Scientist: The target is the NTF2-related export protein-like sequence from Teleopsis dalmanni, possibly a single domain: MDPALKEQMSHQIADSFTKSYYGAMDKSREKVIDFYMDGFMIDWNEEYFRERETAQDFLLHKTPESEHEITSIMPVVKTTEKVKGITSMSVNAMGNVHYKGLGVKVFYQDFHLVKMGNDWKIYSTILRD

The starting binder is a nanobody: QVQLVESGGGLVQAEGSLRLSCLVSGDNIEYRRVGWYRQAPGKQREFVARIRATGIIEYADSVRGRFTISKDNSKKTLYLQMGSLQPEDTAVYYCRLRGPNVYWGQGTQVTVSS

Backbone model:
Amino acid sequence: MDPALKEQMSHQIADSFTKSYYGAMDKSREKVIDFYMDGFMIDWNEEYFRERETAQDFLLHKTPESEHEITSIMPVVKTTEKVKGITSMSVNAMGNVHYKGLGVKVFYQDFHLVKMGNDWKIYSTILRD
Amino acid sequence: QVQLVESGGGLVQAEGSLRLSCLVSGDNIEYRRVGWYRQAPGKQREFVARIRATGIIEYADSVRGRFTISKDNSKKTLYLQMGSLQPEDTAVYYCRLRGPNVYWGQGTQVTVSS
């Protein structure tokens, strides 16, 4: 694949993923766990989650309602010819998050994404807000 | 701007008690990892106690059973109730909050005399 085309496609994938993910975080929080593949890891301000039920409970009940404004997205595509049928990429997102009752915070989030069929799933993520 | 201000330190005799407070401004403590650390003269800063964002409470072995960490989310205040104090507990006590960065207070001196 042409390197320039690969870079263009990576930006399109990153834009679509982050729009969908933060849209769910803000509007459909119960669906956020479905972005995660089995065997995932979440690092949320040094709180670590590897189990779906615990992560879901945290996202629904231990994090405030939010409204995200993404100001920067940086994708890095990793083509892993050694991993049969799997393509991976990293996405760094930065911006502002407005938490209900708490005001606006700067956020930074790194995603390690793995392509599974026609979907991009989160293998791991690091959030700092 | 996030600020943490400790208070409640002082001089106390062995077996005495103190209650430390940490007032947080510019962020919340409800959804944050918050805790207490201490640094004795000539030693590295060490963990004392914390409340995780999940609500799980953890203590260093050296203080378990003698210290109690708690918080009041509405007052944005973290507390450390210190009981059965010993000279080895003498240190500057620091409040810590984990957000996008790690934030520290200026510290409050606790001195335990024999």

Where do they meet?

Colleague: All structures and outcomes here are computed, not measured, and numbering runs sequentially along each chain. The binder's CDR1 reaches target Pro64, Leu102, Lys105 and Asp129, and its Arg33 meets the acidic pair Glu46 and Glu47. CDR2 lies against target Glu47, Phe49 and Phe58, and CDR3 against Asn45, Glu46 and Asp129. Each round is compared with the parent, the best design so far.

Scientist: Should Y31V/A53S/R98I bind worse than the starting design?

Colleague: Yes, far worse by prediction, with no reliable pose. In the parent, binder Tyr31 rests on target Pro64 and Leu102, Ala53 on Glu47 and Phe58, and Arg98 forms a salt bridge with Glu46. Shrinking the ring, adding polarity or removing the charge could each contribute.

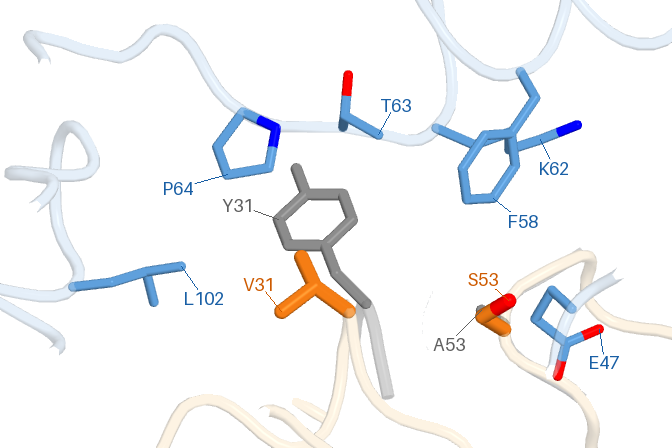
A53S and Y31V overlaid on the parent's pose near target Phe58 and Pro64, with old side chains gray, new ones orange and target residues blue. The close-ups each come from a single predicted structure, whose polar contacts are dashed; the description keeps to bonds found in a majority of the models.

Scientist: How does R52H/A53M stack up against the parent?

Colleague: Far ahead in predicted binding, so it becomes the parent. Binder His52 replaces a salt bridge to target Glu47 with a hydrogen bond. Met53 keeps alanine's contacts and also reaches target Trp44, plausibly filling space beside the aromatic rings, though neither substitution is tested alone. Binder Gly26 loses its backbone hydrogen bond to target Lys105.

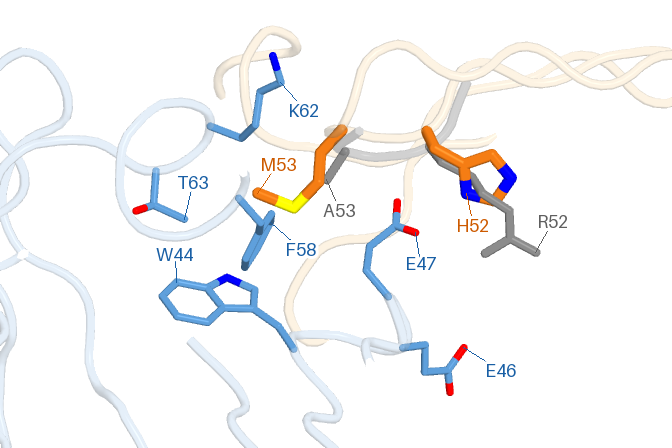
R52H and A53M beside target Trp44, Glu47 and Phe58.

Scientist: Is G26Q/Y31F expected to increase affinity?

Colleague: Yes, an increase is expected, and both carry forward. Binder residue 26 has no lasting contact either way, and Phe31 covers target Lys62, Thr63, Pro64 and Leu102 just as the parent's tyrosine does. Dropping the hydroxyl may suit this largely nonpolar patch, but the contacts don't explain the gain.

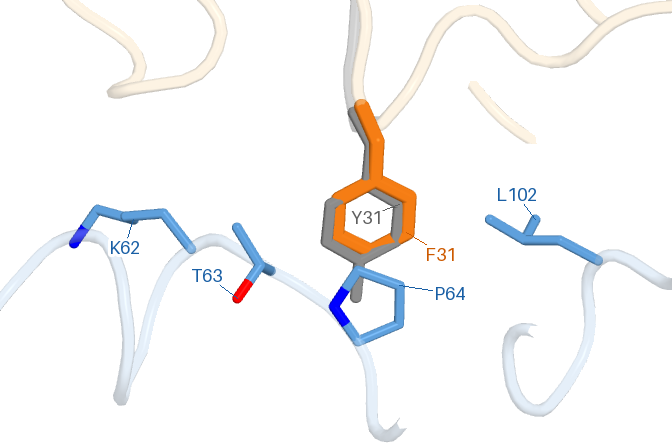
Y31F beside target Lys62, Thr63, Pro64 and Leu102.

Scientist: Should F31L/R33V bind worse than the parent?

Colleague: Yes, it is predicted to. Binder Leu31 keeps target Pro64 and Leu102 and picks up the target's Tyr99, but loses Lys62 and Thr63. Val33 still touches target Glu47 but gives up arginine's salt bridge and hydrogen bond to Glu46. Either loss could matter.

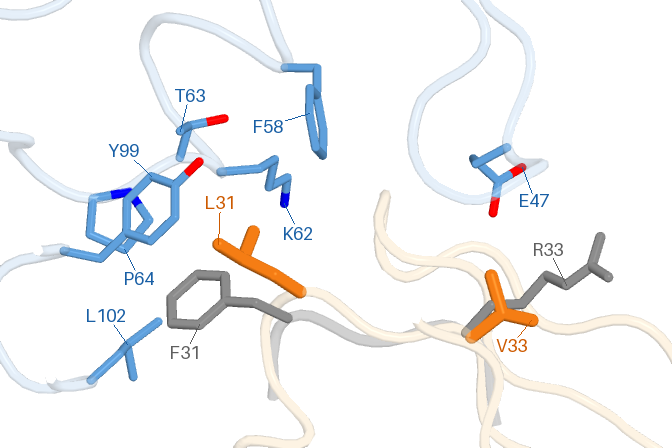
F31L and R33V near target Glu47, Pro64 and Leu102.

Scientist: How does D27E/F31H/G99R compare?

Colleague: Far behind, with no dependable pose predicted. It lengthens binder Asp27, which pairs with target Lys105, and makes the ring at 31 polar. It also puts a large cation at binder Gly99, which grazes target Asn45, Arg128 and Asp129. The causes can't be separated.

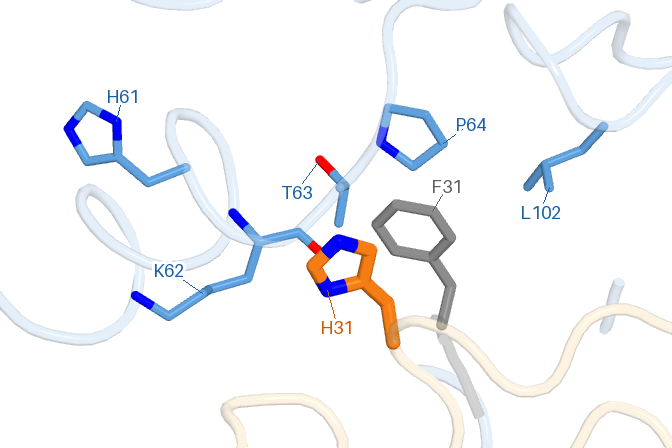
F31H overlaid on the parent's pose near target Pro64 and Leu102.

Scientist: Is R96K expected to raise affinity?

Colleague: Yes, and Lys96 joins the parent. It loses arginine's salt bridge to target Glu46 and makes no lasting contact. Meanwhile binder Pro100 gains target Arg128, and Arg98 leaves Asn45. CDR3 may settle differently, but the contacts offer no clear explanation.

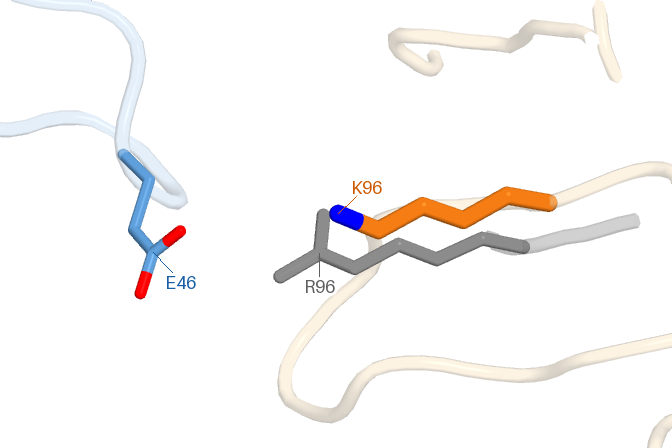
R96K near target Glu46.

Scientist: Should D27I/G99T bind worse?

Colleague: Yes, far worse, and the prediction finds no convincing pose. Binder Ile27 cannot form aspartate's salt bridge with target Lys105, while Thr99 adds a branched side chain where glycine skims target Asn45 and Asp129. Either may be responsible.

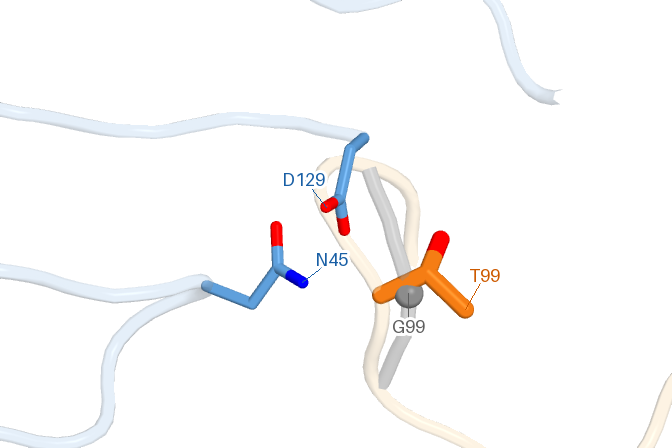
G99T overlaid on the parent's pose near target Asn45 and Asp129.

Scientist: How does G99S alone stack up?

Colleague: Far behind in predicted binding, again without a reliable pose. Binder Gly99 hardly contacts the target, so I infer that CDR3 benefits from the backbone angles glycine allows, or has little room there.

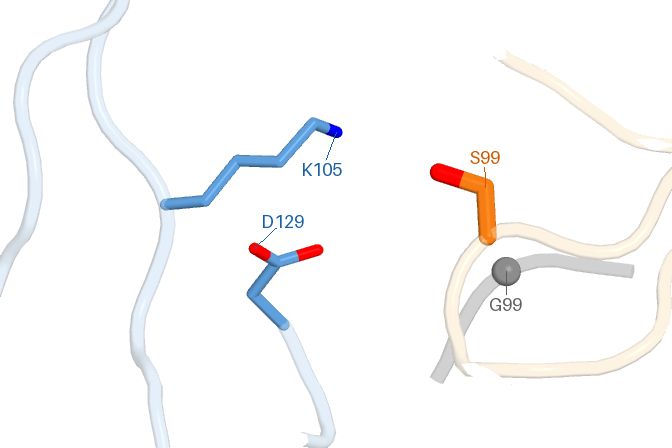
G99S with target Lys105 and Asp129.

Scientist: Is R98K/G99S expected to increase affinity?

Colleague: No, a large decrease is expected, and no trustworthy pose emerges. Binder Lys98 keeps the charge that arginine offers target Glu46. Since Ser99 alone does similar damage, this says little about lysine.

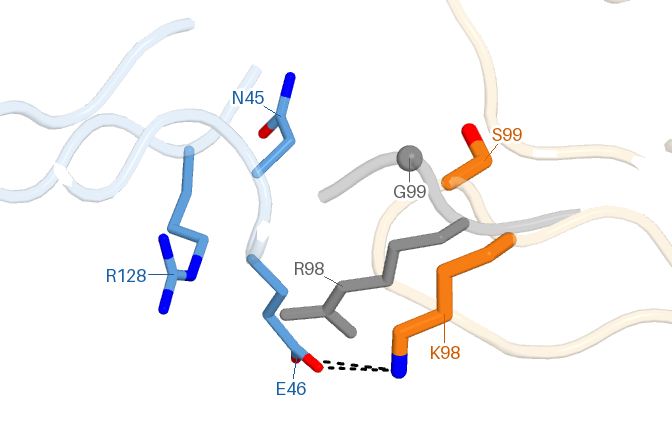
R98K and G99S near target Asn45, Glu46 and Arg128.

Scientist: Should D27S/F31H bind worse than the parent?

Colleague: Yes, far worse by prediction, with the pose unresolved. Binder Ser27 lacks the charge for target Lys105, and His31 brings polarity to the patch around Pro64 and Leu102. Both are plausible costs, but neither is isolated.

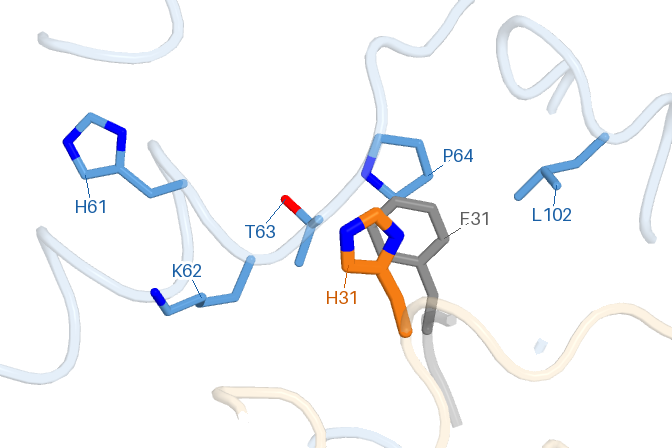
F31H overlaid on the parent's pose beside target Lys62, Pro64 and Leu102.

Scientist: Where does R33K/R98K/P100F stand?

Colleague: Ahead in predicted binding, and all three carry forward. Binder Pro100 touches only target Arg128 and Asp129, whereas Phe100 also spreads over Val106, Phe107 and Tyr108. Both lysines give up salt bridges to target Glu46. Lys33 keeps the hydrogen bond to its backbone but leaves Glu47, and Lys98 lies against Asn45 and Glu46. The ring's wider coverage may outweigh those losses.

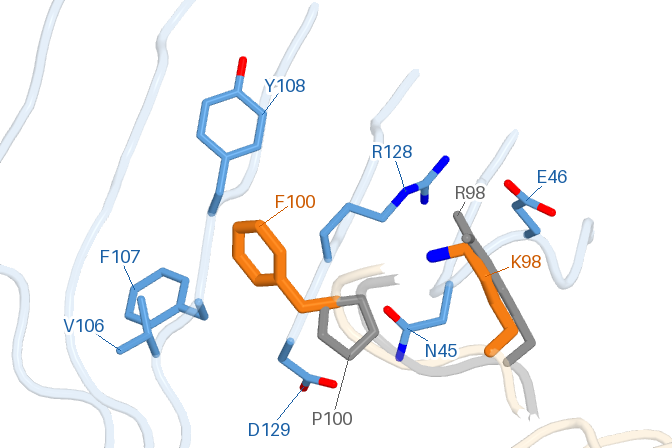
P100F and R98K beside target Glu46, Val106, Phe107 and Tyr108.

Scientist: Is M53A/F100V expected to improve affinity?

Colleague: No, a large drop is expected. Binder Ala53 holds target Glu47 but loses Trp44 and Phe58, and Val100 retains only Asp129. Binder Lys33 gains contact with target Glu46, apparently little compensation for uncovering both hydrophobic patches.

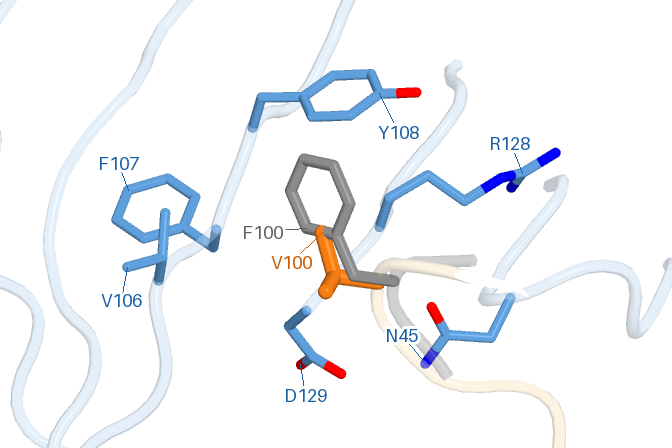
F100V near target Val106, Phe107, Tyr108 and Asp129.

Scientist: Should K96R/K98R/F100P bind worse?

Colleague: Yes, it is predicted to be weaker. Both binder arginines regain salt bridges to target Glu46, and Lys33 settles against it too, but Pro100 touches only Asp129. This suggests that the added charge pairs don't make up for the missing ring.

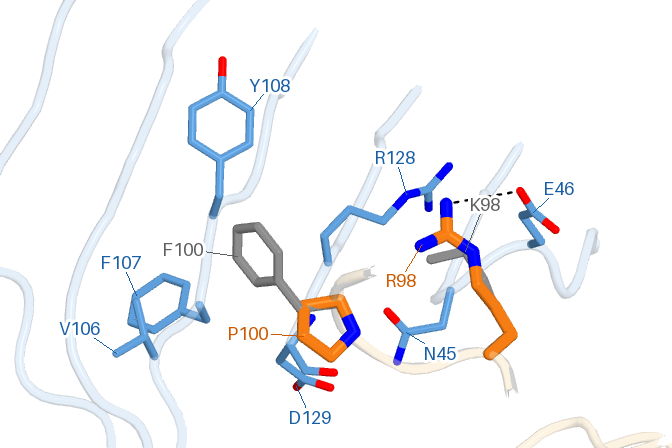
F100P and K98R near target Glu46, Phe107 and Asp129.

Scientist: How does K33H/F100Y stack up?

Colleague: Far behind, with no credible pose predicted. Binder His33 is shorter than lysine and mostly neutral, so it may miss the backbone of target Glu46. Tyr100 adds a hydroxyl to the ring lying on target Val106 through Tyr108. I can't tell which matters more.

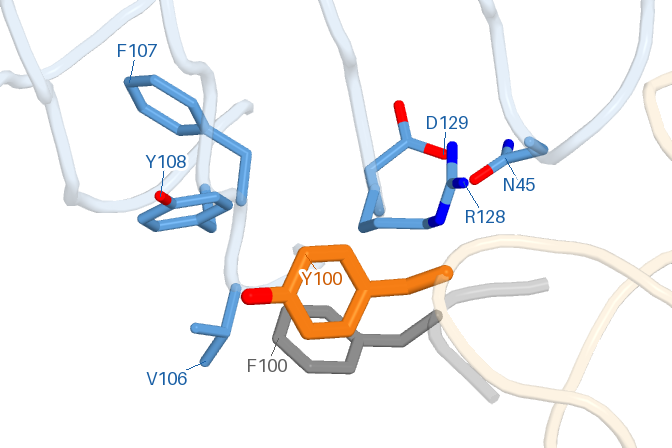
F100Y overlaid on the parent's pose near target Val106, Phe107 and Tyr108.

Scientist: Is G99S/F100W expected to increase affinity?

Colleague: No, a decrease is expected, though this Ser99 variant does keep a pose, brushing target Asn45 and Asp129. Binder Trp100 preserves phenylalanine's contacts and adds a hydrogen bond between its backbone and that of Asp129. However, binder Phe31 loses target Leu102, and Arg32 loses its hydrogen bond to Asp129. Given serine's earlier showing, tryptophan may not be at fault.

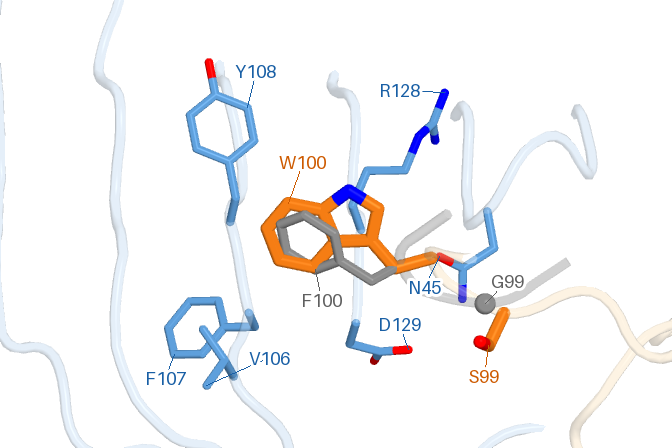
F100W and G99S near target Asn45, Phe107 and Asp129.

Scientist: Should T54S bind worse than the parent?

Colleague: Yes, predicted binding falls. Binder Thr54 rests on target Phe49, while serine loses that contact and only grazes Glu47 and Lys62. Threonine's methyl group probably supplies the fit, and a new backbone hydrogen bond from binder Phe100 to target Asp129 doesn't offset its loss.

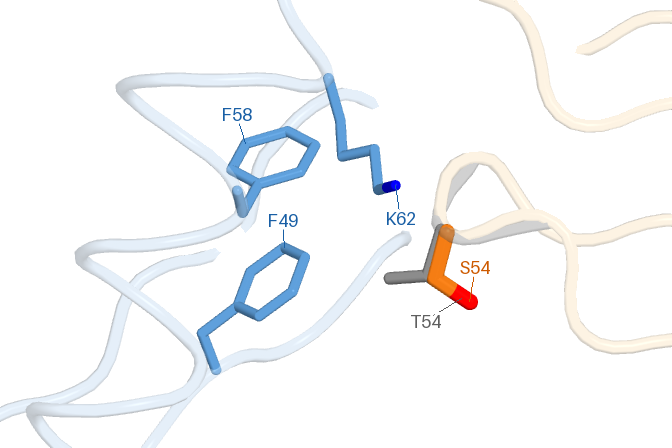
T54S near target Phe49, Phe58 and Lys62.

Scientist: Which design comes out best overall?

Colleague: The one carrying G26Q/Y31F/R33K/R52H/A53M/R96K/R98K/P100F, predicted to bind far better than the start, with a confidently modelled interface: QVQLVESGGGLVQAEGSLRLSCLVSQDNIEFRKVGWYRQAPGKQREFVARIHMTGIIEYADSVRGRFTISKDNSKKTLYLQMGSLQPEDTAVYYCKLKGFNVYWGQGTQVTVSS

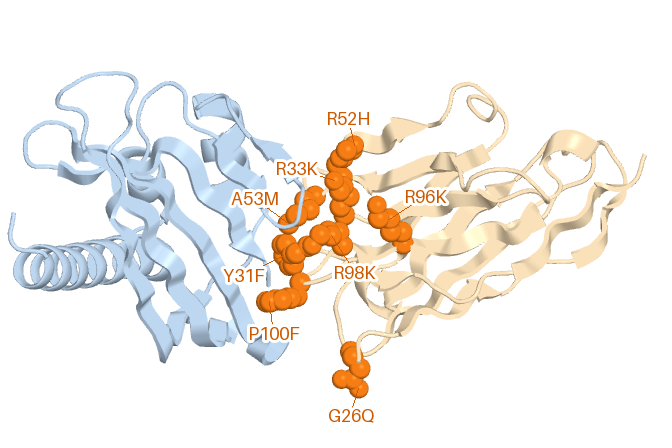
The final complex, with the target pale blue, the binder pale orange and side chains that differ from the start as orange spheres.

Scientist: So what does this target want from a binder?

Colleague: The predictions favor well-fitted nonpolar side chains. Binder Phe31 covers target Pro64 and Leu102, Met53 reaches Trp44 and Phe58, Thr54 meets Phe49, and Phe100 spans Val106 through Tyr108. Around them, the favored design pairs binder Asp27 with target Lys105 and Arg32 with Asp129, and has hydrogen bonds from Lys33 to the Glu46 backbone and from His52 to Glu47. Lysine is preferred to arginine at binder position 96, and extra salt bridges to target Glu46 bring no evident advantage.

The predictions argue against replacing binder Gly99 or trimming Thr54, both tested alone. They also discourage smaller side chains at 31, 53 and 100, histidine at 31, histidine or valine at 33, and replacing Asp27, though that evidence comes only from combined substitutions.